# Substitutions in a minibinder against a Bdellovibrio protein

The target is a TIGR02147 family protein from an unclassified Bdellovibrio, or possibly one domain of it. Its largely helical binding site presents aromatic side chains, lysines and arginines.

Target sequence: MRQPDIFEFLNVHHFLQQMYAYRKFAEKNFSYQMWAEEMGIKDRSYLRQVVMGKRGVNAEMIERFLLNMKLNELEQQYFHILNEYSTTTTNELRDELGKKLIGLIKQKETL

Starting 64-residue minibinder: MNPYEVVKDMNVKEAIETLKKKDEDVAEMTDEELAFFLAQLYIYGGMSKEEALKKLEEYVKENQ

This is the structural model for those sequences.
Amino acid sequence: MRQPDIFEFLNVHHFLQQMYAYRKFAEKNFSYQMWAEEMGIKDRSYLRQVVMGKRGVNAEMIERFLLNMKLNELEQQYFHILNEYSTTTTNELRDELGKKLIGLIKQKETL
Amino acid sequence: MNPYEVVKDMNVKEAIETLKKKDEDVAEMTDEELAFFLAQLYIYGGMSKEEALKKLEEYVKENQ
């Protein structure tokens, strides 16, 4: 059993939700409270709302997630683009971001 | 013991009731959040995606 691979996701919140489920499965006492404490967030309900997609992932939260999950450089680039892809409302920008995601997937495959 | 090991031999209703009593996060979940969480939990435990969704669809229909 392995942690979620961000390159398999087209929605940042789905990735975060699967990360929660993975850690809940793999760790004895994982909770939103523990995750919030790891990330330096005082309000676990805020973290849960972000993970579940009821709140966006702002710049501060991006930084905290990237540090917490210890993503490598390519995964971090994917996370940033994925987050923007998840919130865009214009078809033109969404297509552009989708191409960037595909580019990163191909770059991962050559490493 | 992970939550899957606690509930793997239960039906979905029993699993939900058990987890809500044992886990503050689960107790706070909406039905939609819970369905996603349980599906992933079953899949990590070795259930196929198709089986997990079928198992949860029946529960959701009965408890709408």

All structures and binding effects here are computed predictions, not laboratory measurements. Each round alters the incumbent, the best design so far.

## p.Asn2Phe/p.Tyr4Met/p.Asp23Trp

Q: Binder Asn2 and Tyr4 touch target Phe25, Asn2 also hydrogen-bonding to its backbone, while loop residue Asp23 pairs with target Lys24. What happens if they become phenylalanine, methionine and tryptophan?

A: Predicted binding weakens greatly, and no reliable pose emerges. Lost polar contacts may contribute.

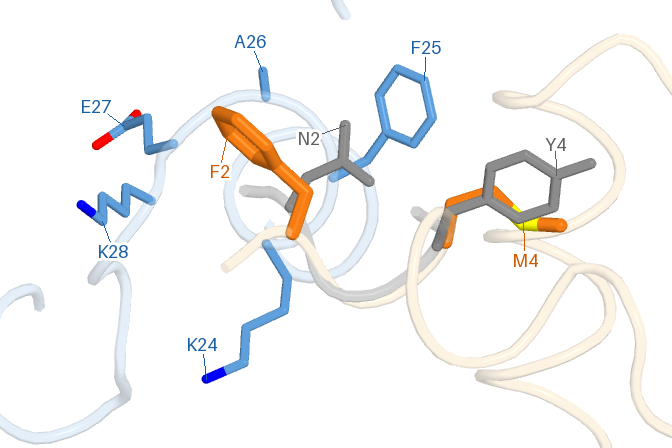
Binder p.Asn2Phe/p.Tyr4Met near target Lys24 and Phe25, with old side chains gray, new ones orange and target residues blue. The close-ups each come from a single predicted structure, whose polar contacts are dashed; the text counts only contacts that most of the models share.

## p.Asp25Tyr/p.Glu28Ile/p.Tyr44Phe

Q: In binder helix 3, Asp25 bonds with target Tyr20, Lys24 and the Tyr32 backbone, and Glu28 pairs with target Arg44. In helix 4, Tyr44 hydrogen-bonds to target Gln18. How do tyrosine, isoleucine and phenylalanine compare?

A: This is a far poorer predicted binder, with uncertain placement. Removing two acids facing basic residues is a plausible cause.

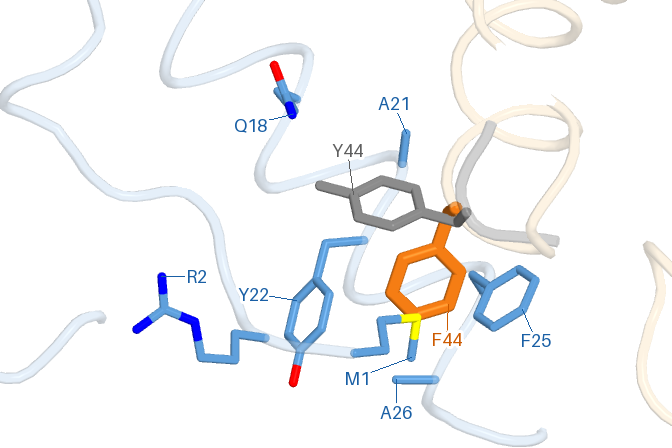
Binder p.Tyr44Phe, overlaid on the incumbent's pose, near target Gln18, Tyr22 and Phe25.

## p.Tyr4Met/p.Gly45Phe

Q: Binder Tyr4, in helix 1, rests against target Phe25, which Gly45 in helix 4 only grazes. What do methionine and phenylalanine do here?

A: They are predicted to weaken binding. Without a dependable pose, the contacts cannot say why.

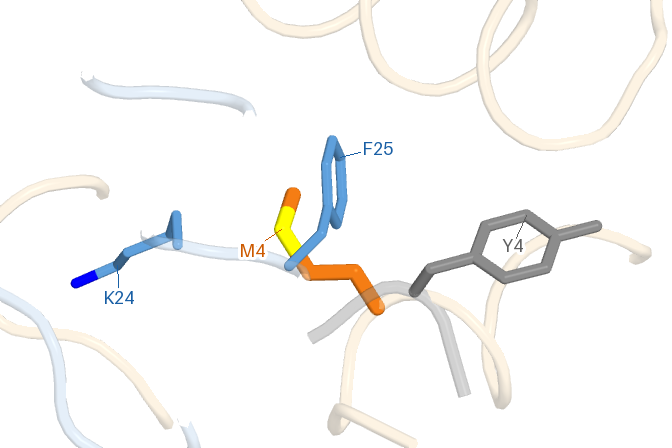
Binder p.Tyr4Met near target Lys24 and Phe25.

## p.Tyr44Arg

Q: Binder Tyr44 lies against target Met1, Gln18, Ala21, Tyr22 and Phe25. How does arginine fare?

A: The variant is a poorer predicted binder. Arg44 hydrogen-bonds to the target's Arg2 backbone but leaves its Gln18 and Ala21. A charge probably suits this largely nonpolar patch badly.

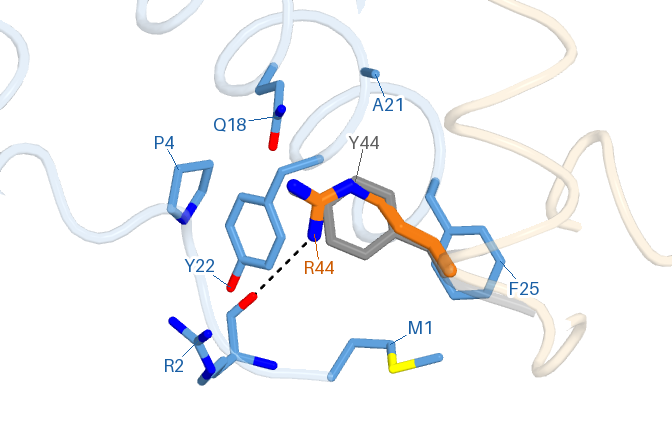
Binder p.Tyr44Arg near target Met1, Arg2, Tyr22 and Phe25.

## p.Asp25Asn/p.Glu28Asn

Q: Binder Asp25 and Glu28 form salt bridges with target Lys24 and Arg44. What if both become asparagine?

A: Binding is predicted to weaken sharply, with no trustworthy pose. Neutral amides can still hydrogen-bond, so charge likely matters at one or both positions.

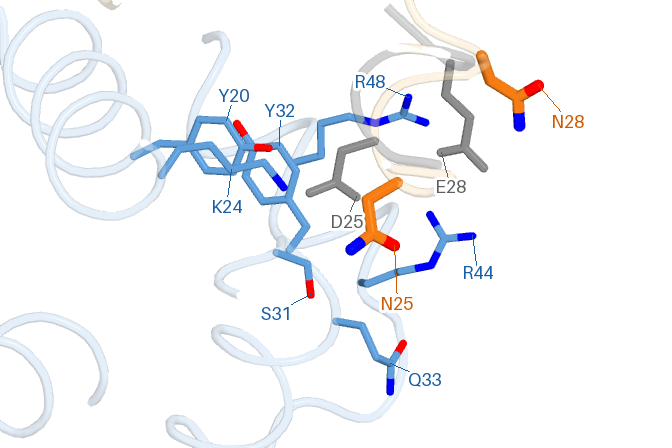
Binder p.Asp25Asn/p.Glu28Asn, overlaid on the incumbent's pose, near target Lys24, Arg44 and Arg48.

## p.Glu24Asp/p.Val26Phe

Q: In binder helix 3, Glu24 pairs with target Arg44, while Val26 has no stable contact. What follows from aspartate and phenylalanine?

A: A better predicted binder results and becomes the incumbent. Phe26 meets target Lys24, while Asp24 loses the salt bridge. Binder Asn2 also loosens from target Phe25, and binder Glu28 loses its backbone hydrogen bond to target Arg48. A ring against lysine's hydrocarbon stem may outweigh these losses, though neither substitution is tested alone.

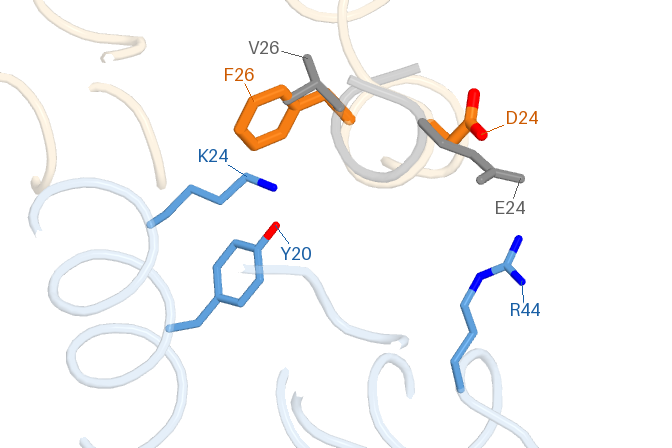
Binder p.Glu24Asp/p.Val26Phe near target Tyr20, Lys24 and Arg44.

## p.Asp25Glu/p.Phe26Met/p.Glu33Leu

Q: Binder Asp25 and Phe26 share target Lys24, while Glu33 in helix 4 touches target Met52 and pairs with Lys54. How do glutamate, methionine and leucine perform?

A: Predicted binding is much weaker and the pose unresolved. Losing Glu33's charge is one possible reason.

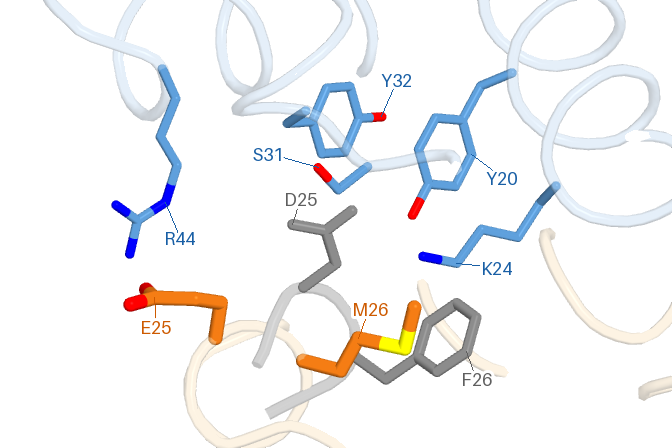
Binder p.Asp25Glu/p.Phe26Met, overlaid on the incumbent's pose, near target Tyr20, Lys24 and Tyr32.

## p.Thr30Gln/p.Glu33Phe/p.Gly45Phe

Q: Binder loop residue Thr30 has no lasting contact, Glu33 pairs with target Lys54, and Gly45 skims target Phe25. What about glutamine and two phenylalanines?

A: They give a far poorer predicted binder that cannot be placed reliably. A lost salt bridge or crowding at position 45 could be responsible.

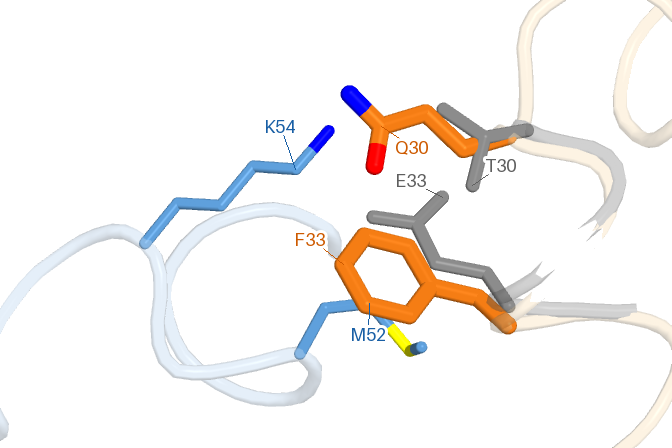
Binder p.Thr30Gln/p.Glu33Phe, overlaid on the incumbent's pose, near target Met52 and Lys54.

## p.Asp23Trp/p.Asp25Phe/p.Gln40Tyr

Q: Binder Asp23 and Asp25 pair with target Lys24, and Gln40 in helix 4 hydrogen-bonds to target Gln18. What if all three turn aromatic?

A: The set is predicted to weaken binding greatly, leaving no clear pose. Target Lys24 presumably suffers from losing both acidic partners.

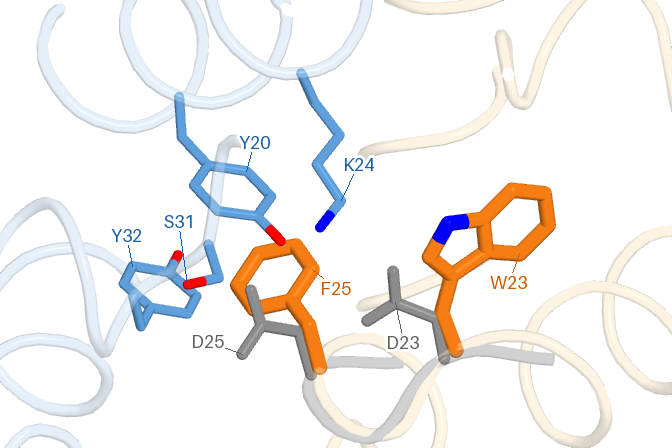
Binder p.Asp23Trp/p.Asp25Phe, overlaid on the incumbent's pose, near target Tyr20, Lys24 and Tyr32.

## p.Pro3Val/p.Asp25Glu/p.Phe26Glu

Q: Binder Pro3, in helix 1, contacts target Lys24, as do Asp25 and Phe26. How do valine and two glutamates compare?

A: The design is a poorer predicted binder. Val3 still touches target Lys24, and Glu26 pairs with it. Glu25 trades target Tyr20 and Lys24 for Arg44 and the Gln33 backbone, suggesting that the acid's length matters, although losing Phe26's ring may also hurt.

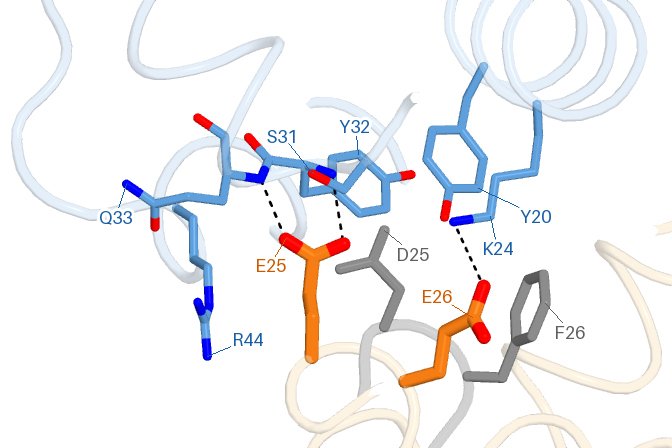
Binder p.Asp25Glu/p.Phe26Glu near target Tyr20, Lys24, Gln33 and Arg44.

## p.Glu28Tyr

Q: Binder Glu28 now pairs with target Arg44 and Arg48. What does tyrosine change?

A: Predicted binding is about the same, so the incumbent stays. Tyr28 leans on target Arg48 without either salt bridge, and binder Phe26 replaces Met29 against target Tyr20. This charge appears dispensable, pointing to Asp25 as the likelier loss in the asparagine round.

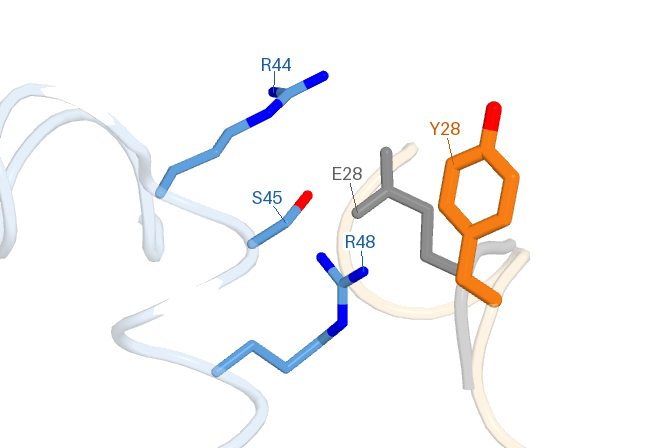
Binder p.Glu28Tyr near target Arg44, Ser45 and Arg48.

## p.Asp25Val/p.Met29Glu

Q: Binder Asp25 hydrogen-bonds to target Tyr20, which binder loop residue Met29 also touches. What do valine and glutamate bring?

A: Predicted binding drops steeply, with no credible pose. Valine cannot reproduce aspartate's polar bonds, and a nearby acid apparently does not compensate.

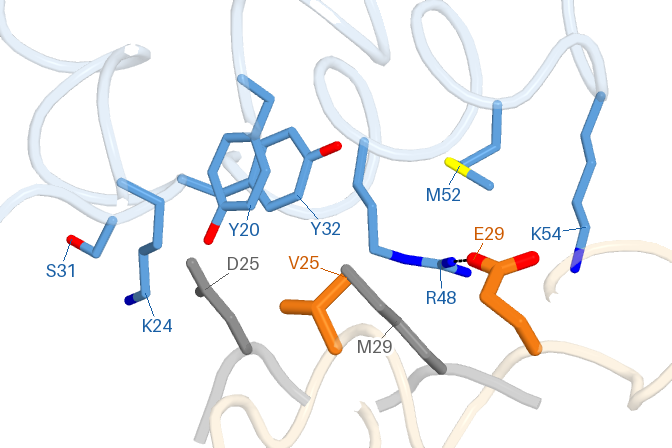
Binder p.Asp25Val/p.Met29Glu near target Tyr20, Lys24 and Tyr32.

## p.Glu28Phe/p.Glu33Ser

Q: Binder Glu28 pairs with target Arg44 and Arg48, and Glu33 with target Lys54. How do phenylalanine and serine fare?

A: The result is a much poorer predicted binder of uncertain pose. Since position 28 tolerates tyrosine, suspicion falls on losing Glu33, or both acids together.

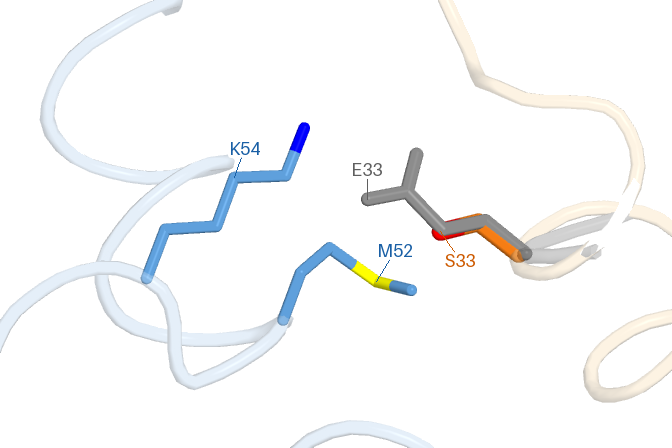
Binder p.Glu33Ser, overlaid on the incumbent's pose, near target Met52 and Lys54.

## p.Asp23Trp/p.Phe26Lys/p.Glu33Tyr

Q: Binder Asp23 and Phe26 contact target Lys24, and Glu33 contacts target Met52 and Lys54. What happens with tryptophan, lysine and tyrosine?

A: They are predicted to weaken binding severely, and placement is unreliable. Removing two acids while adding a base probably mismatches this positive surface.

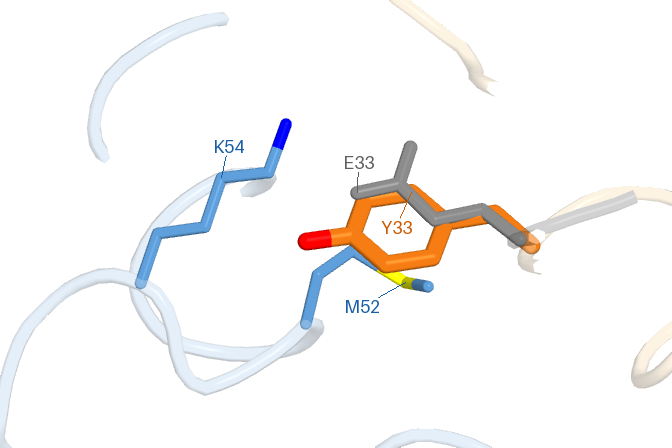
Binder p.Glu33Tyr, overlaid on the incumbent's pose, near target Met52 and Lys54.

## p.Asn2Ile/p.Asp23Tyr

Q: In the binder's loops, Asn2 brushes target Phe25 and Asp23 pairs with target Lys24. What about isoleucine and tyrosine?

A: This is a comparable predicted binder, and the incumbent remains. Ile2 settles against target Phe25, Tyr23 scarcely reaches target Lys24, and binder Met29 leaves target Tyr20. Gains and losses may cancel.

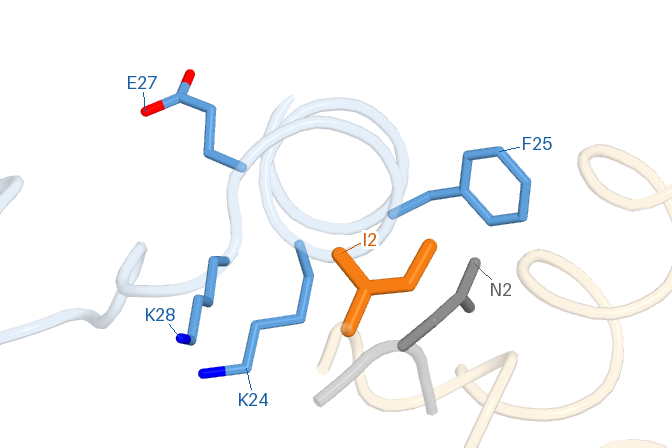
Binder p.Asn2Ile near target Lys24 and Phe25.

## p.Tyr44Leu

Q: Binder Tyr44 covers the patch around target Tyr22 and hydrogen-bonds to target Gln18. How does leucine compare?

A: Leucine is predicted to strengthen binding and is carried forward. It gives up target Gln18 but keeps Met1, Ala21, Tyr22 and Phe25, while binder Asn2 regains target Phe25. Alongside the arginine result, this suggests that nonpolar fit matters more here than hydrogen bonding.

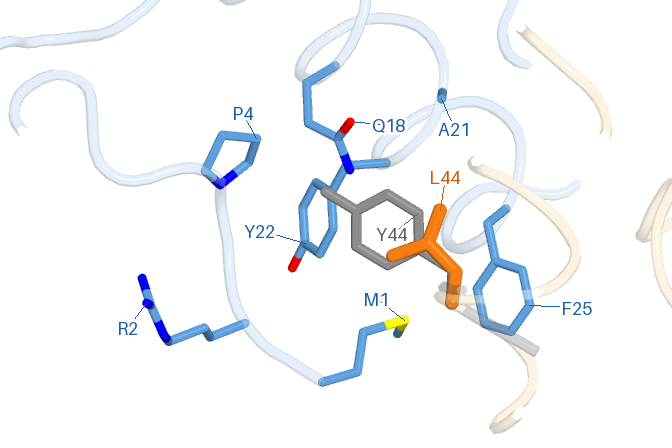
Binder p.Tyr44Leu near target Met1, Ala21, Tyr22 and Phe25.

## p.Phe36Met/p.Gln40Ala/p.Gly45Val

Q: Along binder helix 4, Phe36 now lacks a stable contact, Gln40 touches target Gln18 and Ala21, and Gly45 grazes target Phe25. What do methionine, alanine and valine do?

A: They make a better predicted binder, the new incumbent. Met36 reaches target Met52, Ala40's backbone hydrogen-bonds to target Gln18, and Val45 meets target Phe25. Among other shifts, binder Glu33 gains a salt bridge to target Arg48, while Leu44 leaves target Ala21. The helix may seat better, but no single substitution can take the credit.

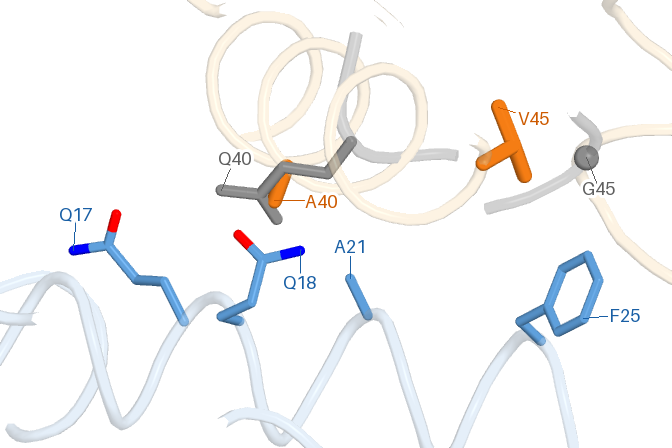
Binder p.Gln40Ala/p.Gly45Val near target Gln18, Ala21 and Phe25.

## p.Glu5Asp/p.Thr18Glu/p.Thr30Ser

Q: Binder Glu5 (helix 1), Thr18 (helix 2) and Thr30 (loop) make no persistent target contact. What if they become aspartate, glutamate and serine?

A: Predicted binding is essentially unchanged, probably because the replacements also stay off the interface. The incumbent stands.

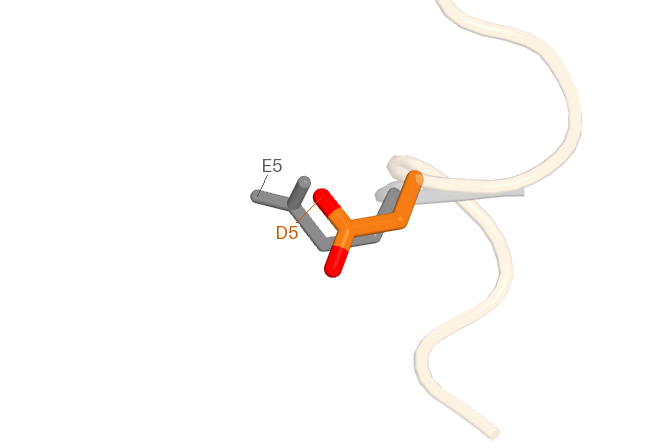
Binder p.Glu5Asp, with no target residue close enough to show.

## What this target wants

The best design carries p.Glu24Asp/p.Val26Phe/p.Phe36Met/p.Gln40Ala/p.Tyr44Leu/p.Gly45Val. It is a far better predicted binder than the start, with a confidently modelled interface.

Final sequence: MNPYEVVKDMNVKEAIETLKKKDDDFAEMTDEELAMFLAALYILVGMSKEEALKKLEEYVKENQ

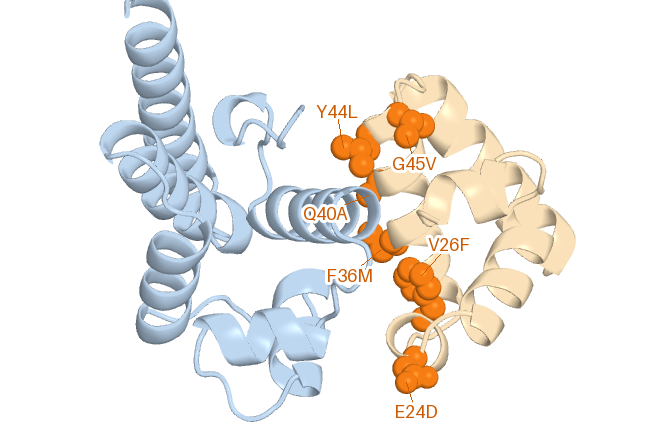
The final complex, with the target pale blue, the binder pale orange and substituted side chains as orange spheres.

The predictions favor acids facing the target's basic residues: aspartate at binder position 25, bonding with target Tyr20, Lys24 and the Tyr32 backbone, and glutamate at binder position 33, pairing with target Arg48 and Lys54. Every variant altering either is a poorer predicted binder, though neither is changed alone. Binder Asp23 and Glu28 look more replaceable.

They also favor nonpolar packing, most clearly binder Leu44 against target Tyr22 and Phe25. Combined substitutions support Phe26 against target Lys24, Met36 against target Met52, small Ala40 beside target Gln18, and Val45 against target Phe25. They argue against arginine at binder position 44, against stripping several interface acids at once and, less certainly, against bulky phenylalanine at position 45.